The site on this cyanobacterial pentapeptide repeat-containing protein posed a problem of mixed chemistry. It was built from loops in which aromatic and aliphatic side chains lay close to charged and polar ones, so a binder had to cover nonpolar surface without stranding groups that would otherwise be solvated by water. The starting design was a helical minibinder of 72 residues. All structures and binding effects described here were predicted by computation, and none was measured experimentally.

Target sequence: MVWRITTDELLERYKAGERNFNGIELIRIVGEMGERDGVDGQITGLEGGDLRSINLRGANLEKVDLSGADLTGADLFGAYLDEAGLRETILRDANLFSANLSNADLTGADLTKANMCHVKAVGATFIGAKIGYLQRADLAHADFRDSNVNGEGLCRKFNVIWHTTMPDGTIKEGPYCVW

Starting binder sequence: MLTKEERFEIALAMLKAIKVFDIEDPEEYKRVVKERSEKAIKELSEKFGGEKEKEIRELFRKFLKKYFEELN

Structure prediction before any mutation:
């Protein structure tokens, strides 16, 4: 059985000192709290929150809004962050190994020293982001405009490049750039 | 021979082949990656046509050679 909790419950437990939330499923449905308004697929309540060093390994965070949150040192190994809002999120030193960031918005996020190896980042937006350790990732359709990565470096790290927007705004059509 | 789309699918399969967790022994890791690669090659060959198997296999060989060199 998957532990399903609301964002309010997560924050209450975190403030009480709990750090282990591995495998949880964040939901909007306990009480139908998030009123859908045509585009409201986002799970709100964590924006700007203090979530440093939280253990969210394998957690289902699909469509969660973590914009501006502080996830420094968080463990997000294998987490599902599909379509998550991560604008300006602080992810310094976070473990994102094998996480799914497909279609996530990481505009302006700080991923300095984050482990981003093996991430699936299809369609993700990294505009203006500070990128951590990124290799062996699926970067098809990802957007790295104004990020701090070296575009040549992206191509030499066993990443899959396919219609990927480079830091300078050019699009690498692919297929994958490294031999 | 191989189209751009076919090469893209091969690249994704290569990435999936190396995505193996919880193996500490380097030789066991390499063996598992090679097994997964062989399975992927057969599946891709069936999908794209058996006449393309040699080309697919050569791409995997070049990729794995470079990848294993960089692990050390």
């Amino acid at each position: 059985m998957v532990w399903r909790i609301t964002t309010d419950e997560l924050l209450e437990r975190y403030k009480a000192g709990e750090r282990n939330f591995n495998g949880i499923e964040l939901i909007r449905i306990v009480g139908e709290m998030g009123e859908r308004d045509g585009v409201d697929g986002q799970i709100t309540g964590l924006e700007g929150g203090d979530l440093r060093s939280i253990n969210l390994r394998g957690a289902n965070l699909e469509k969660v809004d973590l914009s501006g949150a502080d996830l420094t040192g968080a463990d997000l190994f294998g987490a599902y962050l599909d379509e998550a809002g991560l604008r300006e999120t602080i992810l310094r030193d976070a473990n994102l190994f094998s996480a799914n960031l497909s279609n996530a918005d990481l505009t302006g996020a700080d991923l300095t020293k984050a482990n981003m190896c093996h991430v699936k980042a299809v369609g993700a937006t990294f505009i203006g982001a500070k990128i951590g350790y990124l290799q062996r990732a699926d970067l098809a359709h990802a957007d790295f405009r104004d990020s701090n990565v070296n575009g040549e470096g992206l191509c030499r790290k066993f990443n899959v490049i396919w219609h990927t927007t480079m830091p300078d705004g050019t699009i690498k059509e692919g297929p994958y750039c490294v031999w | 021979m191989l189209t751009k789309e076919e090469r893209f699918e091969i690249a994704l399969a290569m990435l999936k082949a190396i995505k193996v967790f919880d193996i500490e022994d380097p030789e066991e890791y390499k063996r598992v990656v090679k097994e997964r690669s062989e399975k992927a090659i057969k599946e891709l060959s069936e999908k794209f046509g058996g006449e393309k198997e040699k080309e697919i296999r050569e791409l995997f060989r070049k990729f794995l050679k470079k990848y294993f060199e960089e692990l050390n």

The binder met the target with its first helix, the loop that followed, and its third helix. Each variant carried one mutation and was compared with the reference, meaning the best design up to that point, initially the starting sequence.

The first variant, Phe21Leu, altered a binder loop residue that rested against Phe77, Phe97 and Ser98 of the target. It ranked worse, and its placement on the target was uncertain. Leucine is hydrophobic but lacks a flat ring, and it may have covered the target's aromatic side chains less well.

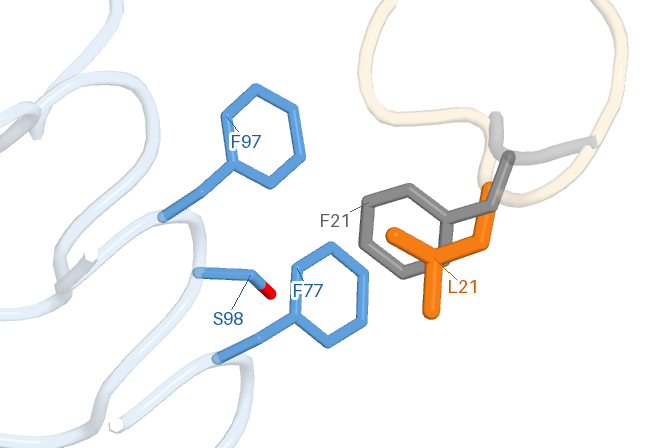
Phe21Leu laid onto the reference pose near target Phe77, Phe97 and Ser98, with the old side chain in gray, the new one in orange and target residues in blue. These views use one predicted model apiece and draw its polar contacts as dashes; the discussion ignores those that don't recur across predictions.

Phe8Gln changed a residue of the first helix that packed against the target's Ala140, Val160 and Trp162. The mutation was predicted to weaken binding, and no reliable pose emerged. A flexible, polar amide was probably a poor substitute for a ring on this nonpolar patch.

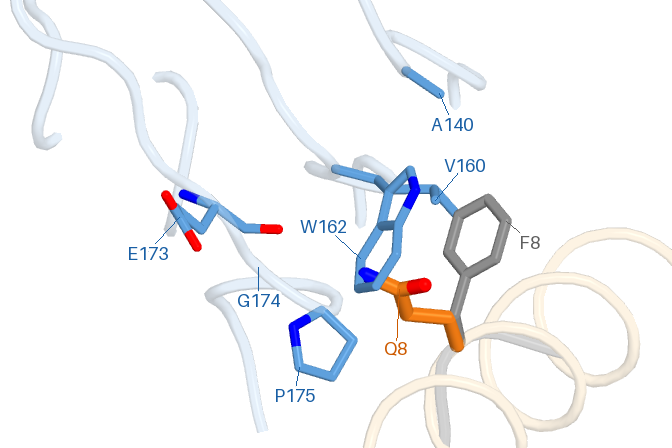
Phe8Gln superimposed on the reference pose, with target Ala140, Val160, Trp162 and Pro175.

Further along that helix, Ile18Lys replaced a side chain in contact with target His118 and Arg136. This variant came out behind in the prediction and could not be positioned with confidence. A positive charge close to Arg136 may have been unfavorable, as may the loss of the branched hydrocarbon.

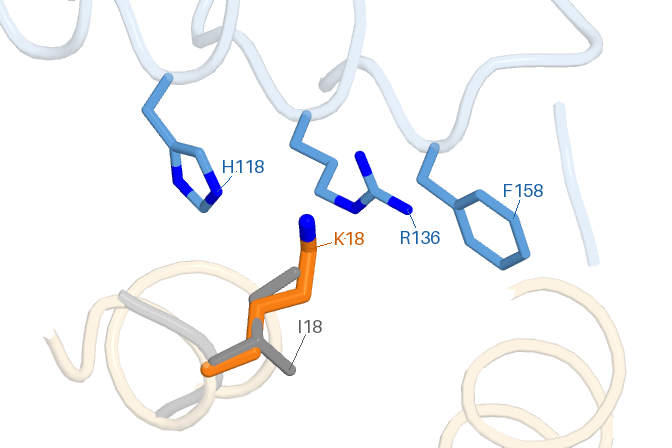
Ile18Lys overlaid on the reference pose beside target His118 and Arg136.

In the binder's third helix, Phe63Met removed a ring that lay against Phe158 of the target. The modelled interaction got weaker, with no dependable binding geometry. Methionine retained the nonpolar character, which suggested that the shape or rigidity of phenylalanine also mattered.

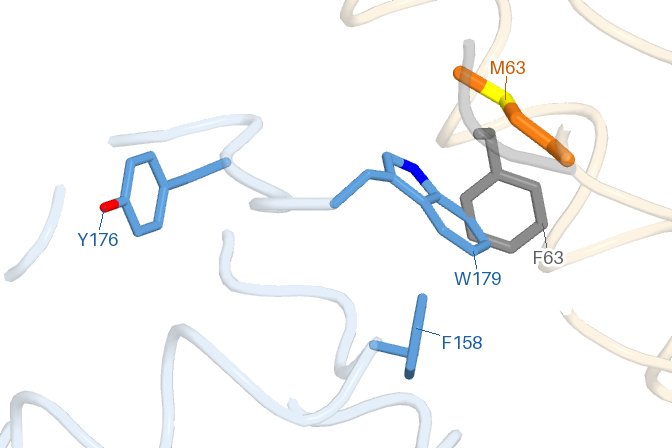
Phe63Met with target Phe158, Tyr176 and Trp179.

Lys66Tyr, about a turn away, replaced a lysine that packed against target Phe158 and Trp179. Predicted affinity fell, and the pose was again doubtful. Lysine can lay its methylene groups along aromatic rings while leaving its charge in water, an arrangement that the stiffer tyrosine may have been unable to match.

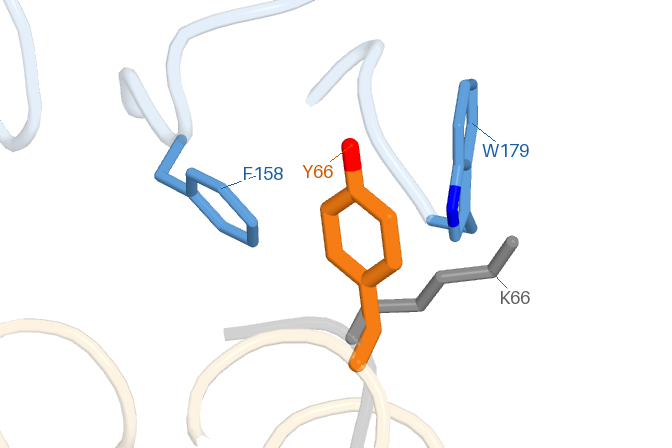
Lys66Tyr placed on the reference pose next to target Phe158 and Trp179.

Phe63Trp enlarged the binder ring that touched target Phe158. It ranked worse than the reference and gave no trustworthy arrangement of the complex. Taken with the methionine variant, this implied that neither hydrophobicity nor aromaticity alone sufficed, and that the position suited a ring of phenylalanine's size.

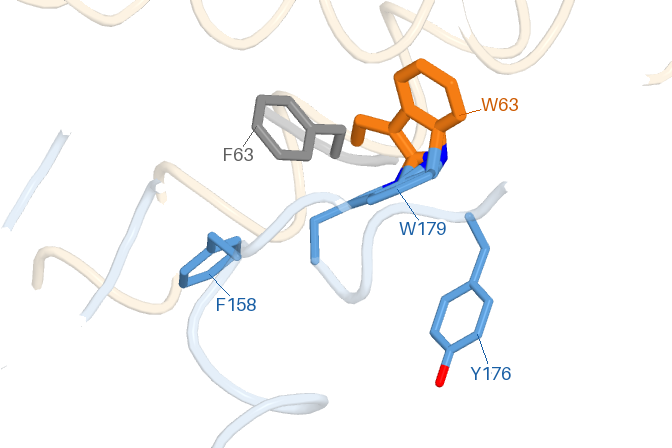
Phe63Trp with target Phe158, Tyr176 and Trp179.

Near the end of the third helix, Glu70Val replaced an acidic residue that also lay against target Phe158. The mutation was predicted to strengthen binding, and this variant became the reference. Valine kept the contact with Phe158, while the binder's Lys4 gained one with target Glu173. A small hydrocarbon plausibly suited the aromatic neighbor better than a carboxylate, which is costly to shield from water.

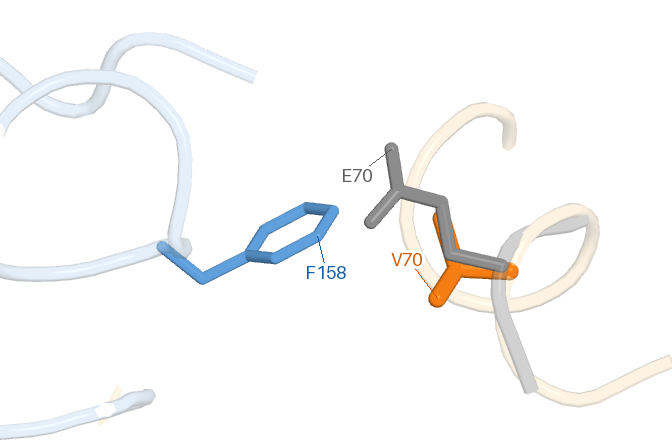
Glu70Val beside target Phe158.

Phe8Tyr added a hydroxyl to the binder ring, which in the new reference touched target Ala140, Val160, Trp162 and Pro175. Predicted affinity rose, and the mutation was carried forward with Val70. Tyrosine still packed against Ala140, Val160 and Trp162, and it now reached Asp138 and formed a hydrogen bond with it. The Pro175 contact dropped away, and binder Lys4 lost its packing against Trp162 and Glu173, along with a salt bridge to the latter. Satisfying the aspartate while retaining the ring apparently outweighed these losses.

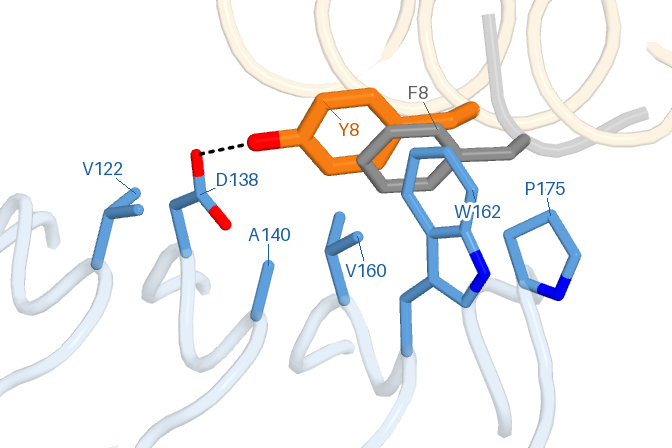
Phe8Tyr with target Asp138, Ala140, Val160, Trp162 and Pro175.

Lys62Arg exchanged one basic residue for another at a third-helix position that only grazed target Trp179. The ranking was essentially unchanged, and the lysine was kept. Arginine made equally little contact, although binder Ile18 picked up packing against target His118. Position 62 probably lay too far toward the edge for the exchange to matter.

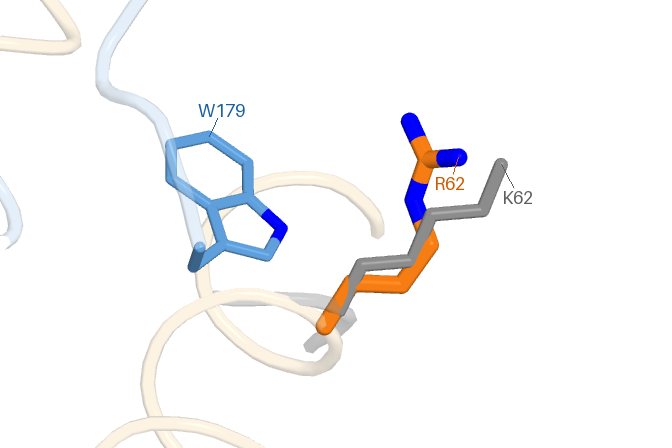
Lys62Arg near target Trp179.

Arg7Leu changed a residue of the first helix that made only marginal contact with target Pro175. The variant came out about level in the prediction and was not adopted. Leucine did pack against the proline, and binder Met14 reached target Trp179, but binder Lys66 lost its contact with Phe158. The gains and the loss may have offset each other.

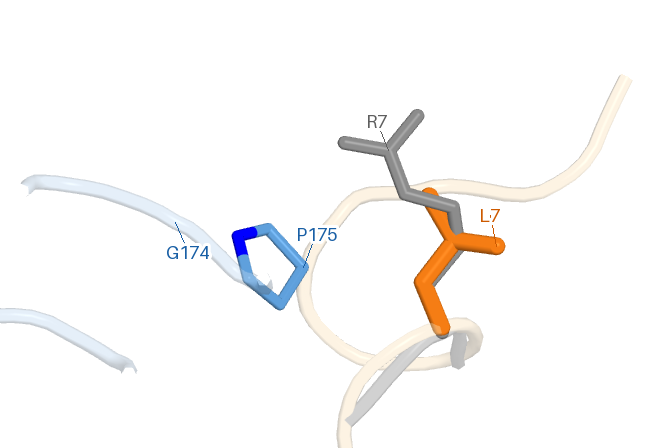
Arg7Leu beside target Gly174 and Pro175.

Lys4Phe placed a ring near the start of the same helix, where the lysine by then merely brushed target Trp162 and Pro175. The modelled interaction got weaker. Phenylalanine packed against Pro175, so the contacts did not explain the result, although a largely exposed position may have been better served by a charged side chain.

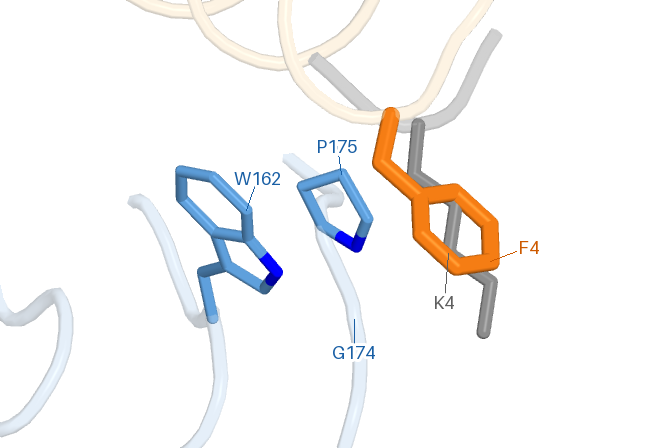
Lys4Phe with target Trp162, Gly174 and Pro175.

Leu12Met altered a first-helix residue lying against Asp138 and Val160 of the target. This variant ranked worse. Methionine touched the same residues, leaving no evident cause among the contacts; its more flexible chain may simply have been costlier to hold in place.

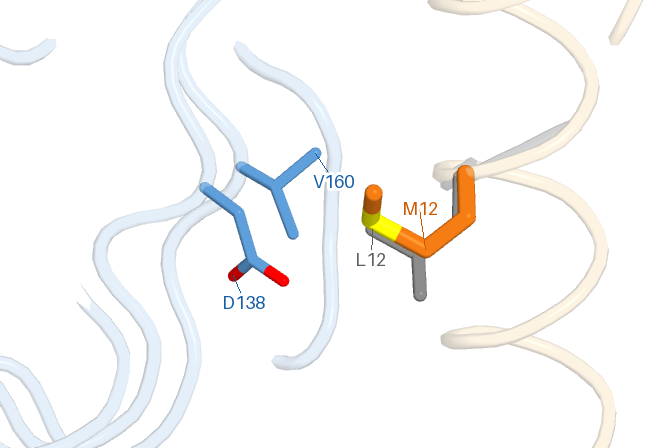
Leu12Met against target Asp138 and Val160.

Tyr8Trp replaced the binder tyrosine that hydrogen-bonded to target Asp138 and packed against it, Ala140, Val160 and Trp162. Predicted affinity fell sharply, and the binder could no longer be placed reliably. The indole was probably too bulky, and its hydrogen-bond donor would not have sat where the tyrosine hydroxyl did.

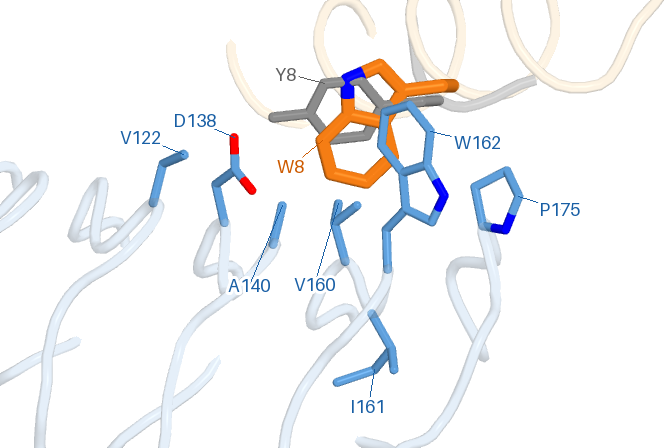
Tyr8Trp with target Asp138, Ala140, Val160 and Trp162.

Tyr8Glu put an acid in place of that same tyrosine, with its bond to Asp138 and its nonpolar contacts. The variant came out far behind in the prediction, also without a credible pose. Glutamate removed the ring and would have brought a negative charge near the target's aspartate. The substitutions at this position together pointed to a need for a six-membered aromatic ring, preferably bearing a hydroxyl.

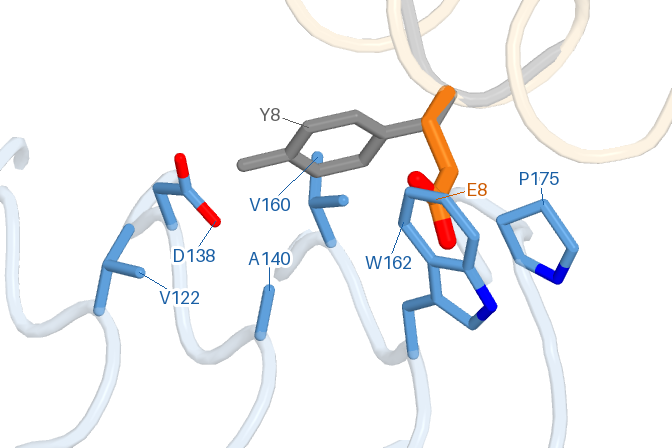
Tyr8Glu laid onto the reference pose among target Asp138, Ala140, Val160 and Trp162.

Leu15Asp changed a first-helix residue that, in this reference, packed against target Arg136, Ala137 and Val160. The mutation was predicted to weaken binding greatly, and the geometry of the complex became uncertain. Although an aspartate might in principle pair with Arg136, the likely price was lost hydrophobic packing and a partly buried charge close to the target's Asp138.

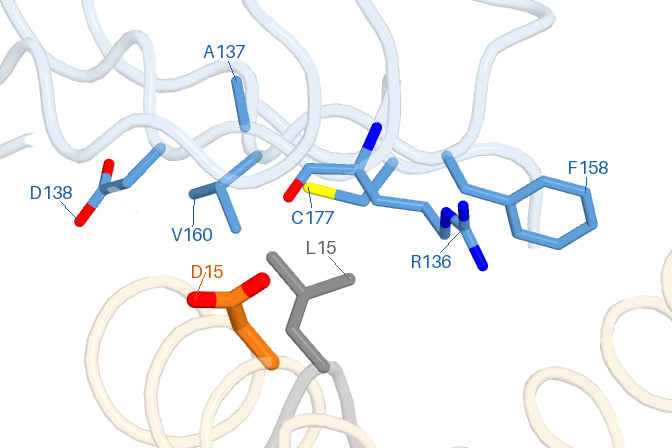
Leu15Asp with target Arg136, Ala137, Asp138 and Val160.

The neighboring mutation, Met14Phe, concerned a binder residue that had no consistent contact with the target. The modelled interaction got stronger, and the variant became the reference, retaining Tyr8 and Val70. The new ring packed against target Phe158, while binder Lys19 gained contact with Phe97 and Val70 with Trp179. In exchange, binder Ala11 and Leu12 drew away from Val160, and Phe63 from Phe158. The benefit probably came from engaging an aromatic target residue with a previously idle position, although the wider rearrangement may have contributed.

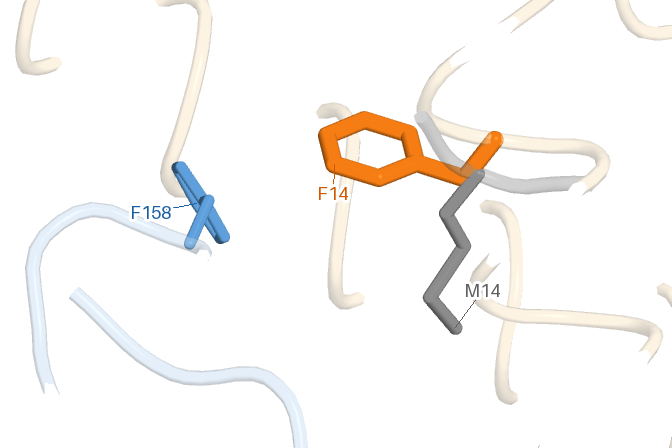
Met14Phe beside target Phe158.

Arg7Leu was then tested in this background, where the arginine still scarcely reached target Pro175. This time it ranked worse and was set aside. Leucine again packed against the proline, and binder Lys4, Ala11 and Leu12 gained contacts with target Trp162, Trp179 and Val160, respectively. However, binder Glu5 lost its packing against Trp162, Tyr8 against Asp138, and Lys19 against Phe97. The proline contact had brought no net predicted benefit in either background, and here the accompanying shifts may have cost more.

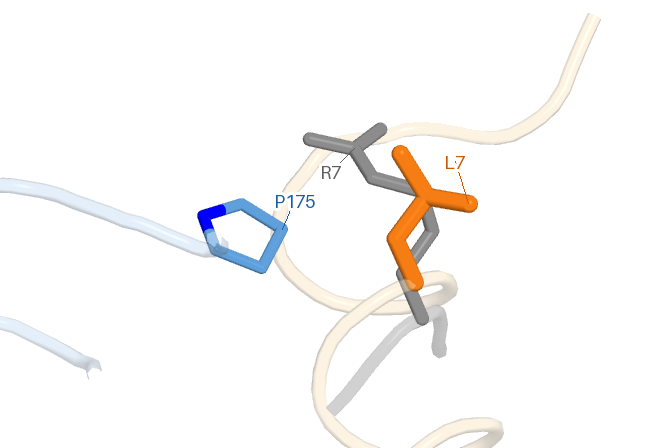
Arg7Leu in the Phe14 background, next to target Pro175.

Phe21Pro altered the binder loop residue that now rested on target Phe77 and Phe97. Predicted affinity fell, and the phenylalanine was retained. Proline made no persistent contact with the target and may also have constrained the loop. As with leucine, a smaller nonpolar residue seemed unable to stand in for the ring.

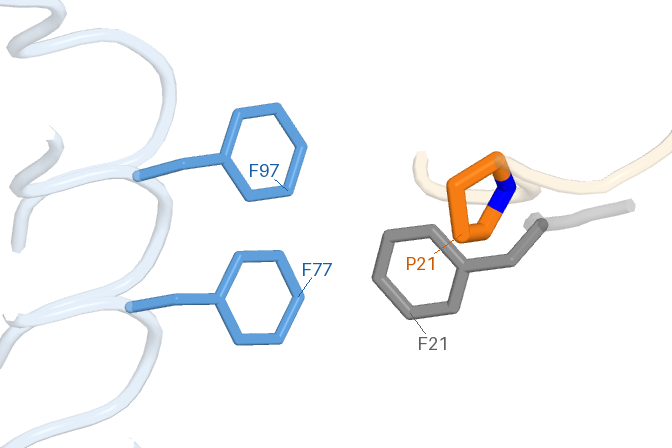
Phe21Pro near target Phe77 and Phe97.

The best design overall therefore combined Phe8Tyr, Met14Phe and Glu70Val. It ranked far better than the starting design, and its interface was predicted with confidence.

Final binder sequence: MLTKEERYEIALAFLKAIKVFDIEDPEEYKRVVKERSEKAIKELSEKFGGEKEKEIRELFRKFLKKYFEVLN

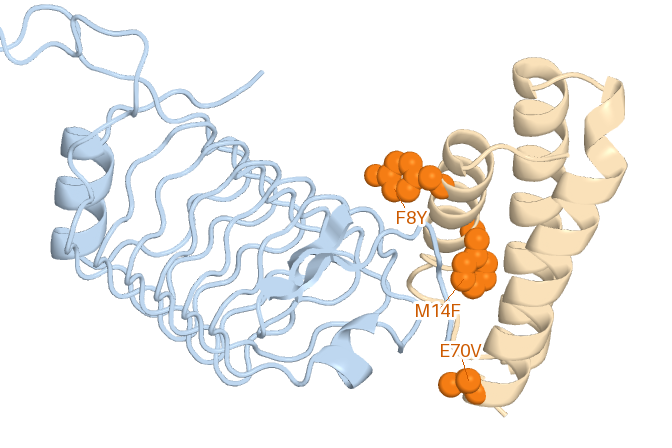
The whole final complex, with the target in pale blue, the binder in pale orange and the side chains that differ from the start as orange spheres.

For this target, the predictions favored aromatic rings of matched size, supported by aliphatic packing. Binder position 8 was best served by tyrosine, which covered the target patch around Ala140, Val160 and Trp162 while hydrogen-bonding to Asp138. Phenylalanine was preferred at position 14 against target Phe158, at position 21 against Phe77 and Phe97, and at position 63, which finally lay against Cys177. Leucines at 12 and 15 and isoleucine at 18 suited the stretch across the target's Asp138, Val160, Arg136 and His118. Lysine at 66 and valine at 70 suited the surface formed by Phe158 and Trp179, and the binder's Lys19, never varied, supplied a hydrogen bond to target Ser98. The predictions disfavored charge at positions 8, 15 and 18, tryptophan at 8 or 63, tyrosine at 66, and the replacement of interface rings with nonaromatic side chains. They gave no advantage to added hydrophobicity at the peripheral positions 4 and 7, even where it created a new contact.